Interviewer: We start with a nanobody against a bacterial ABM domain-containing protein, each numbered sequentially along its chain.

The target is MFEPIQIPGNHVMLYNVAKLKPGYTVEDAELALGEMCEVVKETYPEFYGGLVYQSAGFVSEEGSVDPSSQPEGEDHLAILTFWESFEAHERSHADEAFRDKFSVLLEYCSDTYEIGYNLLWQGQKH

The starting nanobody is QVQLQESGGGLVQAGGSLRLSCTVSGRTFNTKALGWFRQAAGKGREFVAAMEWSDGTTYHTDSVKGRFTISKDSAKNTMYLQMNSLKPEDTAVYYCAHGVGWPWVDDERMYLNWGQGTQVTVSS

In silico complex, binder last:
Amino acid sequence: MFEPIQIPGNHVMLYNVAKLKPGYTVEDAELALGEMCEVVKETYPEFYGGLVYQSAGFVSEEGSVDPSSQPEGEDHLAILTFWESFEAHERSHADEAFRDKFSVLLEYCSDTYEIGYNLLWQGQKH
Amino acid sequence: QVQLQESGGGLVQAGGSLRLSCTVSGRTFNTKALGWFRQAAGKGREFVAAMEWSDGTTYHTDSVKGRFTISKDSAKNTMYLQMNSLKPEDTAVYYCAHGVGWPWVDDERMYLNWGQGTQVTVSS
């Protein structure tokens, strides 16, 4: 039986986009992503969890995905993490162990983006 | 991809001045920070100065404080390093770099894109 993903109501989300350098794939970066996750999971009880998505290209009006519609050099990851507060997330960025693992991921990236979100509501299908 | 081009290097007498430029082009999700690093012959690359692009906060390594000033021209997507009171130990290849910004502006591993470098030579 699948358990629904539920985020505690007081949690915030950090949305990151990591654009991969041309010629690299998510498999090239996968170890670094896992090690970054392990640092925060082991060290920060304020860290609730995270999701990682790979870009899939433009979705047509018929709802199909066409990977060929994604421009060259636009392969990227969406990394969503959930924290008790933005302050706790900011503290993890000052952590030397996190910095060391993040630096490995950055060797595969041509650009990154980060923004924070407050939870307005969540629901699930019954 | 973000591209960076340095210019303004050259030969100068001790006590002299140079201004380096770094022009940023290409697509980025946003501009976070730009930094200057330098590498003397036979040595590792070291942090010189950086700027958070949005609010203009600047950082300098101790050996250049008061002598080097970092500034920007946002309309030209250009960062400058004004180097005054130059010393022979400032001789190096100077690189500009685009990075993730605070809190580790002095860590070269936090910079994703690098220019080709410009030589600065300070004669005694």
């Amino acid at each position: 039986m699948f358990e629904p993903i539920q985020i505690p109501g007081n949690h915030v989300m950090l949305y990151n986009v990591a654009k991969l350098k041309p010629g690299y794939t998510v498999e090239d970066a996968e170890l670094a992503l896992g090690e970054m996750c392990e640092v925060v999971k082991e060290t920060y009880p304020e860290f609730y969890g995270g999701l990682v998505y790979q870009s899939a290209g433009f979705v047509s009006e018929e709802g199909s995905v066409d990977p060929s519609s994604q421009p060259e050099g636009e392969d990227h990851l969406a990394i969503l993490t959930f924290w008790e507060s933005f302050e706790a997330h900011e503290r993890s960025h000052a952590d030397e162990a996190f910095r060391d693992k993040f630096s490995v991921l950055l060797e595969y990236c041509s650009d990154t983006y980060e923004i924070g979100y407050n939870l307005l509501w969540q629901g699930q299908k019954h | 991809q973000v591209q960076l081009q340095e210019s303004g290097g050259g030969l100068v007498q001790a006590g002299g001045s140079l201004r380096l430029s770094c022009t940023v082009s290409g697509r980025t999700f946003n501009t976070k920070a730009l930094g200057w690093f330098r590498q003397a012959a036979g040595k590792g690359r070291e942090f010189v100065a950086a700027m958070e692009w949005s609010d203009g906060t600047t950082y300098h390594t101790d050996s250049v404080k008061g002598r080097f000033t970092i500034s920007k021209d946002s309309a030209k997507n250009t960062m400058y390093l004004q180097m005054n009171s130059l010393k022979p130990e400032d001789t190096a290849v100077y690189y500009c770099a685009h990075g993730v910004g605070w809190p580790w502006v002095d860590d070269e591993r936090m910079y994703l894109n690098w220019g080709q470098g410009t030589q600065v030579t300070v004669s005694s």

How does it sit?

Designer: Its CDR3 lies along a helical face of the target. Binder W104, V100, M110 and L112 cover a stretch including target H93, R99, F102 and L106, while binder D107 and R109 form salt bridges with target R99 and D100. In CDR1, F29 rests against the target strand bearing D111 and Y113. All structures and outcomes here are computed predictions, judged at the interface, rather than measurements.

Interviewer: Is predicted binding preserved, improved or reduced following D107Y?

Designer: Greatly reduced. Binder D107 pairs with target R99, and with tyrosine there is no reliable pose. Losing the negative charge probably hurts all the more because binder R109 also sits near that arginine.

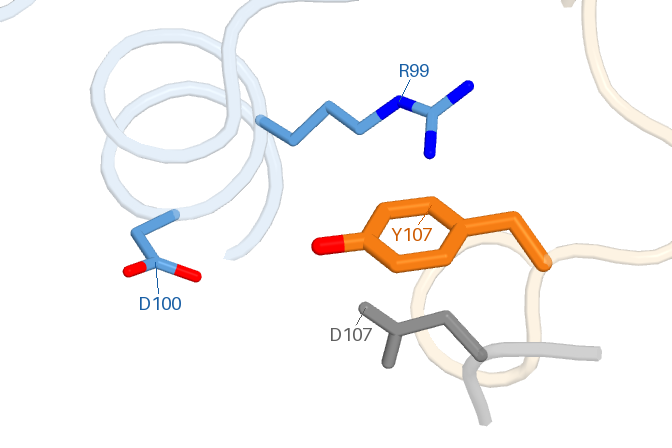
D107Y beside target R99 and D100, with the old side chain gray, the new one orange and target residues blue. Throughout, dashed lines are the polar contacts of just the one model drawn; the description keeps to bonds found in a majority of the models.

Interviewer: Characterise the predicted outcome of L112Y.

Designer: Impaired binding. This CDR3 leucine fits against target L106, C109, S110 and D111. The variant finds no convincing placement, suggesting that an aromatic ring is too bulky there.

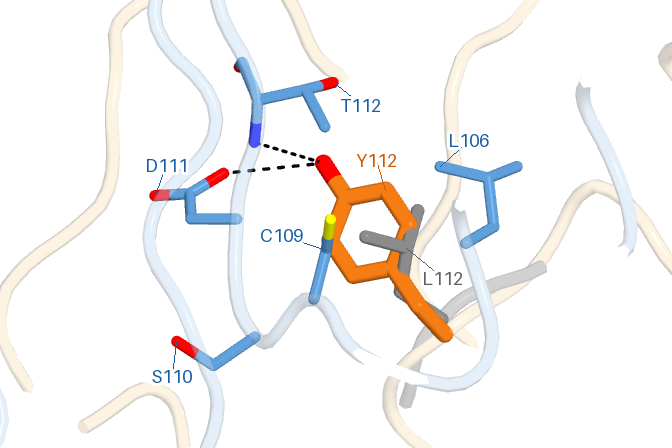
L112Y with target L106 and C109 through T112.

Interviewer: Should F29L+K32R+R109N+L112I be considered a predicted gain-of-binding variant?

Designer: No, it loses heavily in the prediction, with no dependable pose. The mutations alter F29's broad packing, K32's glancing contact with target Y113, R109's salt bridge and L112's fit all at once, so I cannot single one out.

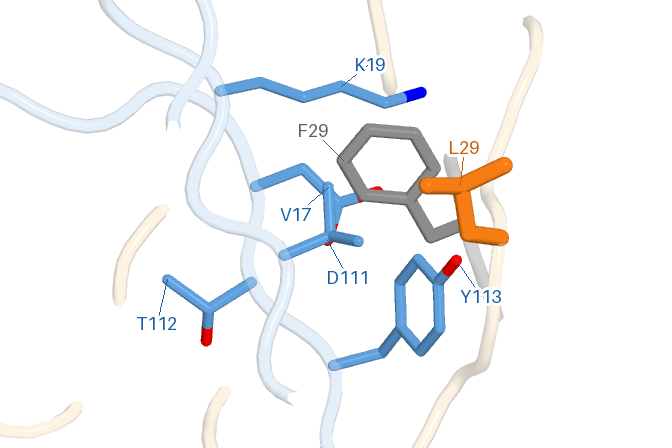
F29L with target V17, K19, D111, T112 and Y113.

Interviewer: Consider T31I. Does it raise, lower or preserve modelled binding?

Designer: Raises it, so this becomes the parent sequence. Neither side chain at this CDR1 position touches the target steadily, and binder F29 loses its backbone hydrogen bond to target D111. The contacts don't explain the gain.

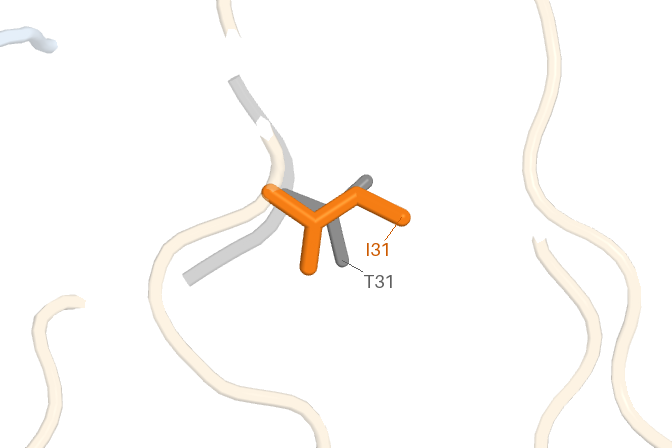
T31I, with no target residue close enough to draw.

Interviewer: Is predicted binding preserved, improved or reduced following R109K?

Designer: Reduced. The arginine bridges to target D100 and leans on S103, whereas lysine only grazes target S103 and L106. Binder W104 also slips off target A94. Positive charge alone seems insufficient; arginine's reach and broad hydrogen-bonding tip may matter.

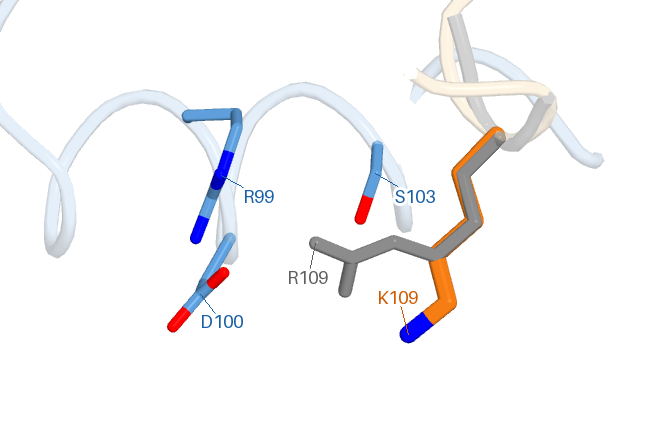
R109K with target R99, D100 and S103.

Interviewer: Characterise the predicted outcome of V100F+M110K.

Designer: Severely impaired binding. In the parent sequence, both residues touch target L106, and M110 also covers target R99, F102 and S103. The variant has no trustworthy pose. Crowding by phenylalanine or a charge on that oily patch could each be responsible.

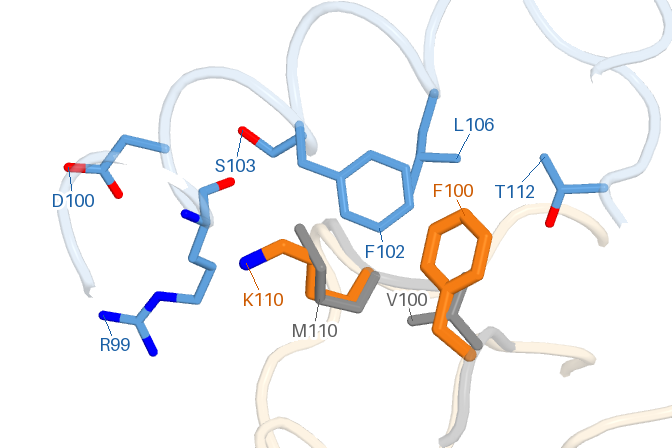
V100F+M110K laid onto the parent's pose, near target R99, F102, S103 and L106.

Interviewer: Should W104E+V105P be considered a predicted gain-of-binding variant?

Designer: Yes, it gains and becomes the parent sequence. Tryptophan touches target H93, A94, F98, R99 and F102, while glutamate keeps only R99. Position 105 has no steady contact either way. Elsewhere, binder Q1 and R27 gain packing on target D111, and F29 leaves target V17 and K19. Proline might stiffen CDR3, or glutamate might suit the nearby positive charge, but this design cannot separate them.

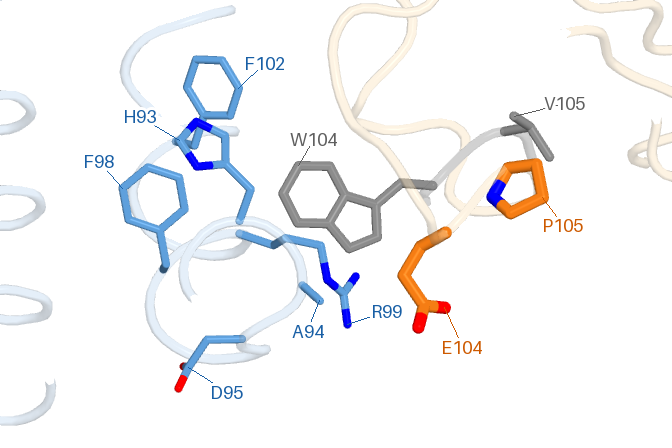
W104E+V105P with target H93, A94, F98, R99 and F102.

Interviewer: Consider F29M+V100Y+L112I+N113E. Does it raise, lower or preserve modelled binding?

Designer: Lowers it sharply, leaving no credible pose. The mutations disturb packing on target Y113, F102 and L106, along with binder N113's hydrogen bond to the backbone of target S110. A second ring at binder position 100 invites suspicion, though again it has company.

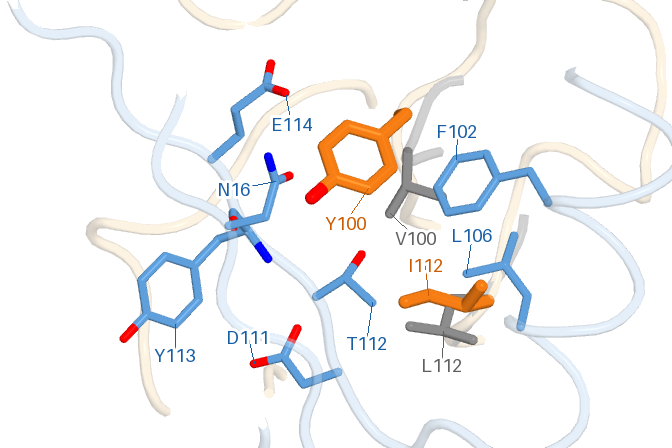
V100Y and L112I laid onto the parent's pose, near target F102, L106, D111 and Y113.

Interviewer: Is predicted binding preserved, improved or reduced following R27H?

Designer: Greatly reduced. In the parent sequence, this CDR1 arginine forms a salt bridge with target D111, hydrogen-bonds to the T112 backbone and lies against Y113. Histidine, shorter and mostly neutral, merely brushes D111. Binder T28 and F29 gain hydrogen bonds to that aspartate, apparently without compensating.

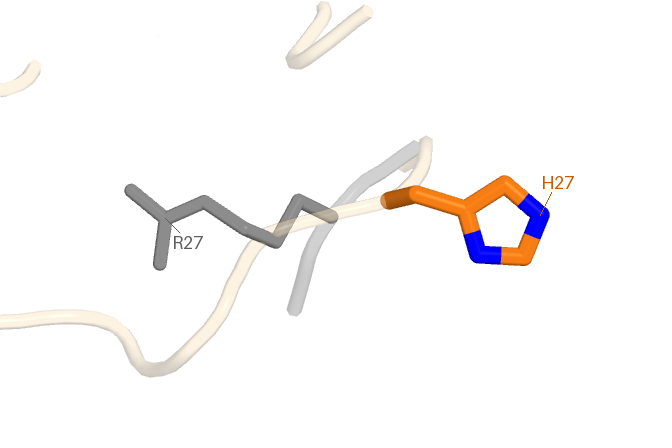
R27H, with the old binder laid onto the new pose and no target residue close enough to draw.

Interviewer: Characterise the predicted outcome of A33V+E52Q+E104W+L112I.

Designer: Improved binding, giving a new parent sequence that keeps I31 and P105. The restored tryptophan reaches target H93 and A94 as well as R99. Isoleucine holds target L106 and D111 but gives up C109 and S110. Binder positions 33 and 52 make no steady contact before or after, while binder N30 gains a hydrogen bond to the target E114 backbone. Credit belongs to the set, though it shows that glutamate at 104 is dispensable and isoleucine at 112 can be accommodated.

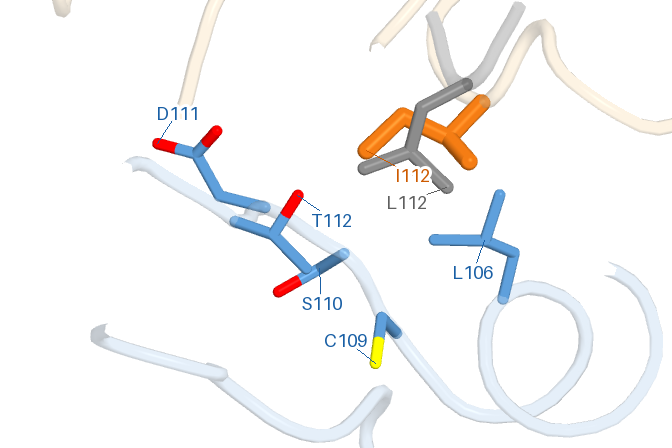
L112I with target L106 and C109 through T112.

Interviewer: Should M110L be considered a predicted gain-of-binding variant?

Designer: No, predicted binding is about the same, so methionine stays. Leucine keeps target R99, S103 and L106 but loses F102, while binder W104 picks up target D95 and E96. A similarly sized hydrophobic side chain seems adequate.

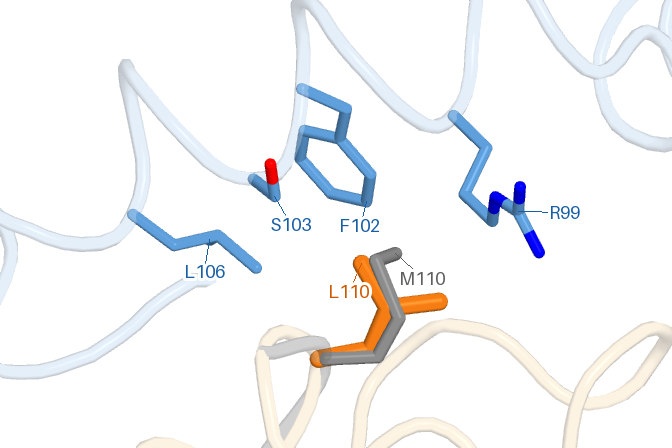
M110L with target R99, F102, S103 and L106.

Interviewer: Consider R27Y. Does it raise, lower or preserve modelled binding?

Designer: Lowers it greatly. Tyrosine hardly reaches target D111, and arginine's salt bridge and backbone hydrogen bond disappear. Binder Q1 and N30 also lose contacts, although F29 regains some. As with histidine, a ring seems a poor substitute for a long, positive side chain.

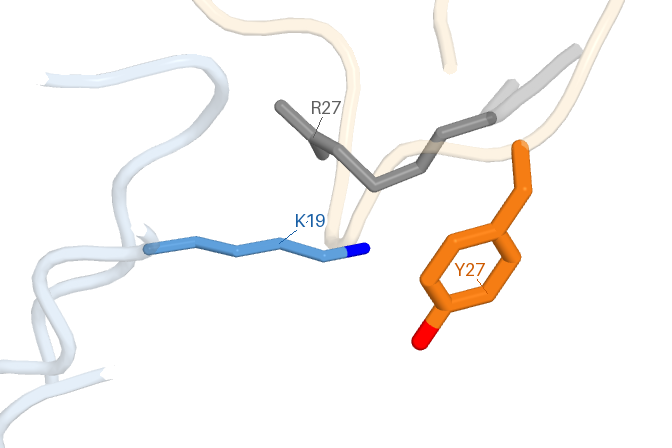
R27Y near target K19, with the old binder laid onto the new pose.

Interviewer: Is predicted binding preserved, improved or reduced following F29I+D107Q+R109T+N113R?

Designer: Greatly reduced, with no settled pose. Both CDR3 salt bridges, to target R99 and D100, lose their binder charges. That is a plausible cause, but the residues touching target Y113 and S110 change too.

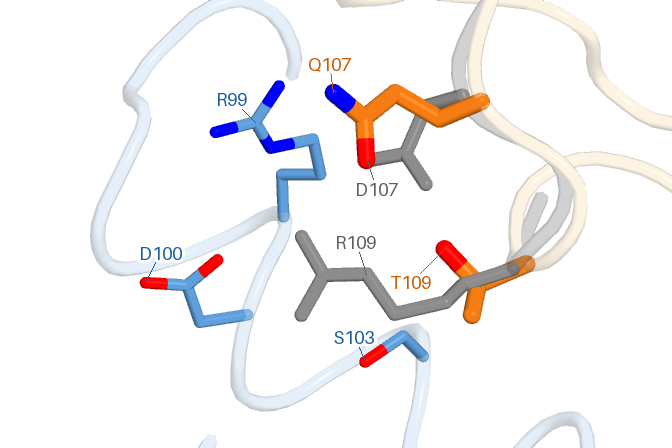
D107Q and R109T laid onto the parent's pose, near target R99, D100 and S103.

Interviewer: Characterise the predicted outcome of M110E.

Designer: Severely impaired binding. Methionine covers target F102 and L106, and with glutamate no reliable placement emerges. Since leucine is tolerated, the likely problem is burying a charge, even with target R99 nearby.

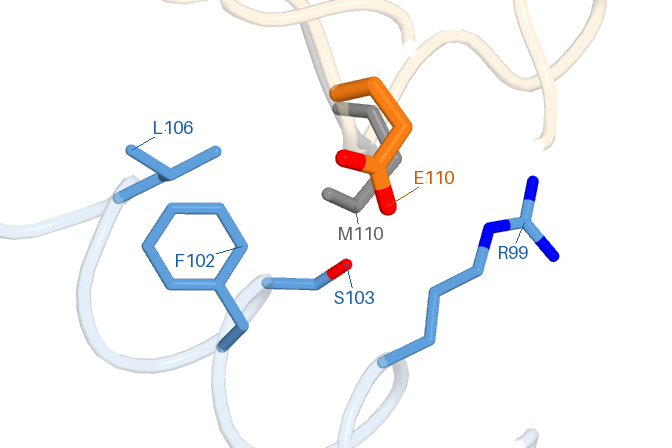
M110E with target R99, F102, S103 and L106.

Interviewer: Should F29S be considered a predicted gain-of-binding variant?

Designer: No, it is expected to lose binding. Phenylalanine rests on target Y113, and serine makes no lasting contact, presumably being too small and polar to cover that ring.

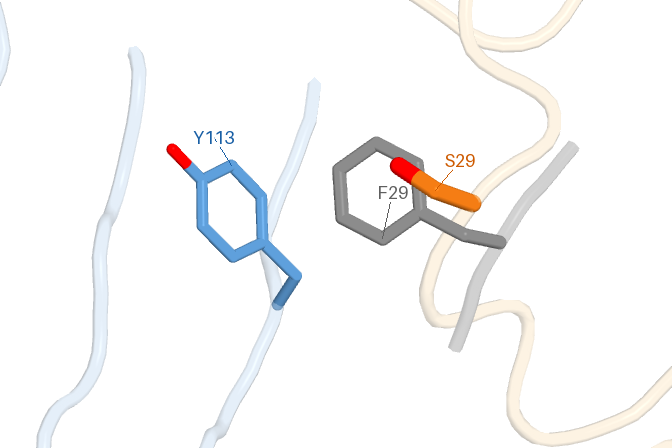
F29S with target Y113.

Interviewer: Consider P103S+R109E+M110L+N113I. Does it raise, lower or preserve modelled binding?

Designer: Lowers it sharply, without a convincing pose. M110L alone is neutral, which points toward the others. Binder E109 would face negative target D100, serine replaces the proline resting on target A94, and isoleucine's side chain cannot hydrogen-bond to target S110. Their shares remain unresolved.

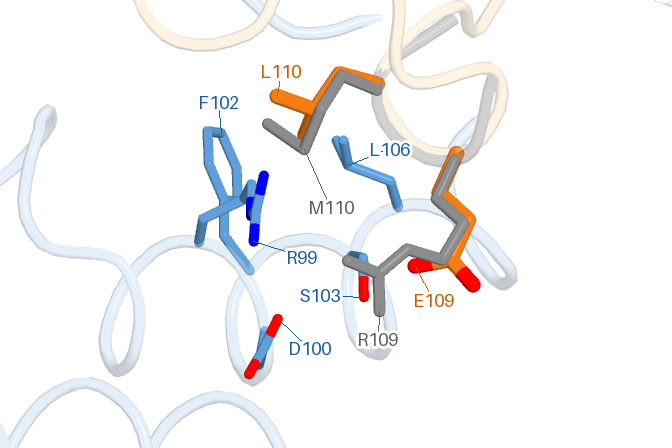
R109E and M110L laid onto the parent's pose, near target R99, D100, F102 and L106.

Interviewer: Which design comes out best overall?

Designer: The one carrying T31I+A33V+E52Q+V105P+L112I. Its predicted binding is far better than the start's, with moderate confidence in the interface.

Its sequence is QVQLQESGGGLVQAGGSLRLSCTVSGRTFNIKVLGWFRQAAGKGREFVAAMQWSDGTTYHTDSVKGRFTISKDSAKNTMYLQMNSLKPEDTAVYYCAHGVGWPWPDDERMYINWGQGTQVTVSS

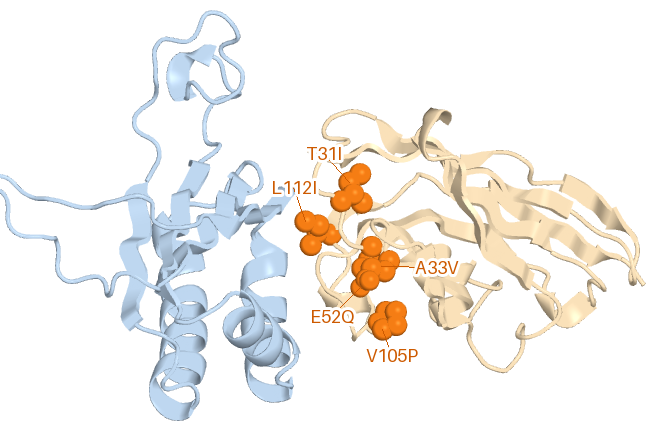
The final complex, with the target pale blue, the binder pale orange and side chains that differ from the start as orange spheres.

Interviewer: What does this target want from a binder?

Designer: The predictions favor a hydrophobic centre flanked by matched charges. Target F102 and L106 suit binder V100, methionine or leucine at 110, and leucine or isoleucine at 112. Around them, keep binder D107 for target R99, binder R109 for target D100, and binder R27 for target D111, with binder F29 against target Y113. Binder W104 covers target H93 and A94 but appears replaceable. The retained I31, V33, Q52 and P105 make no steady contact, so any benefit is probably indirect.

The predictions argue against a charge at binder position 110, tyrosine at 107 or 112, rings at 27, serine at 29 and even lysine at 109. Rings at 100 and replacements for N113 also look risky, though that evidence comes only from combined mutations.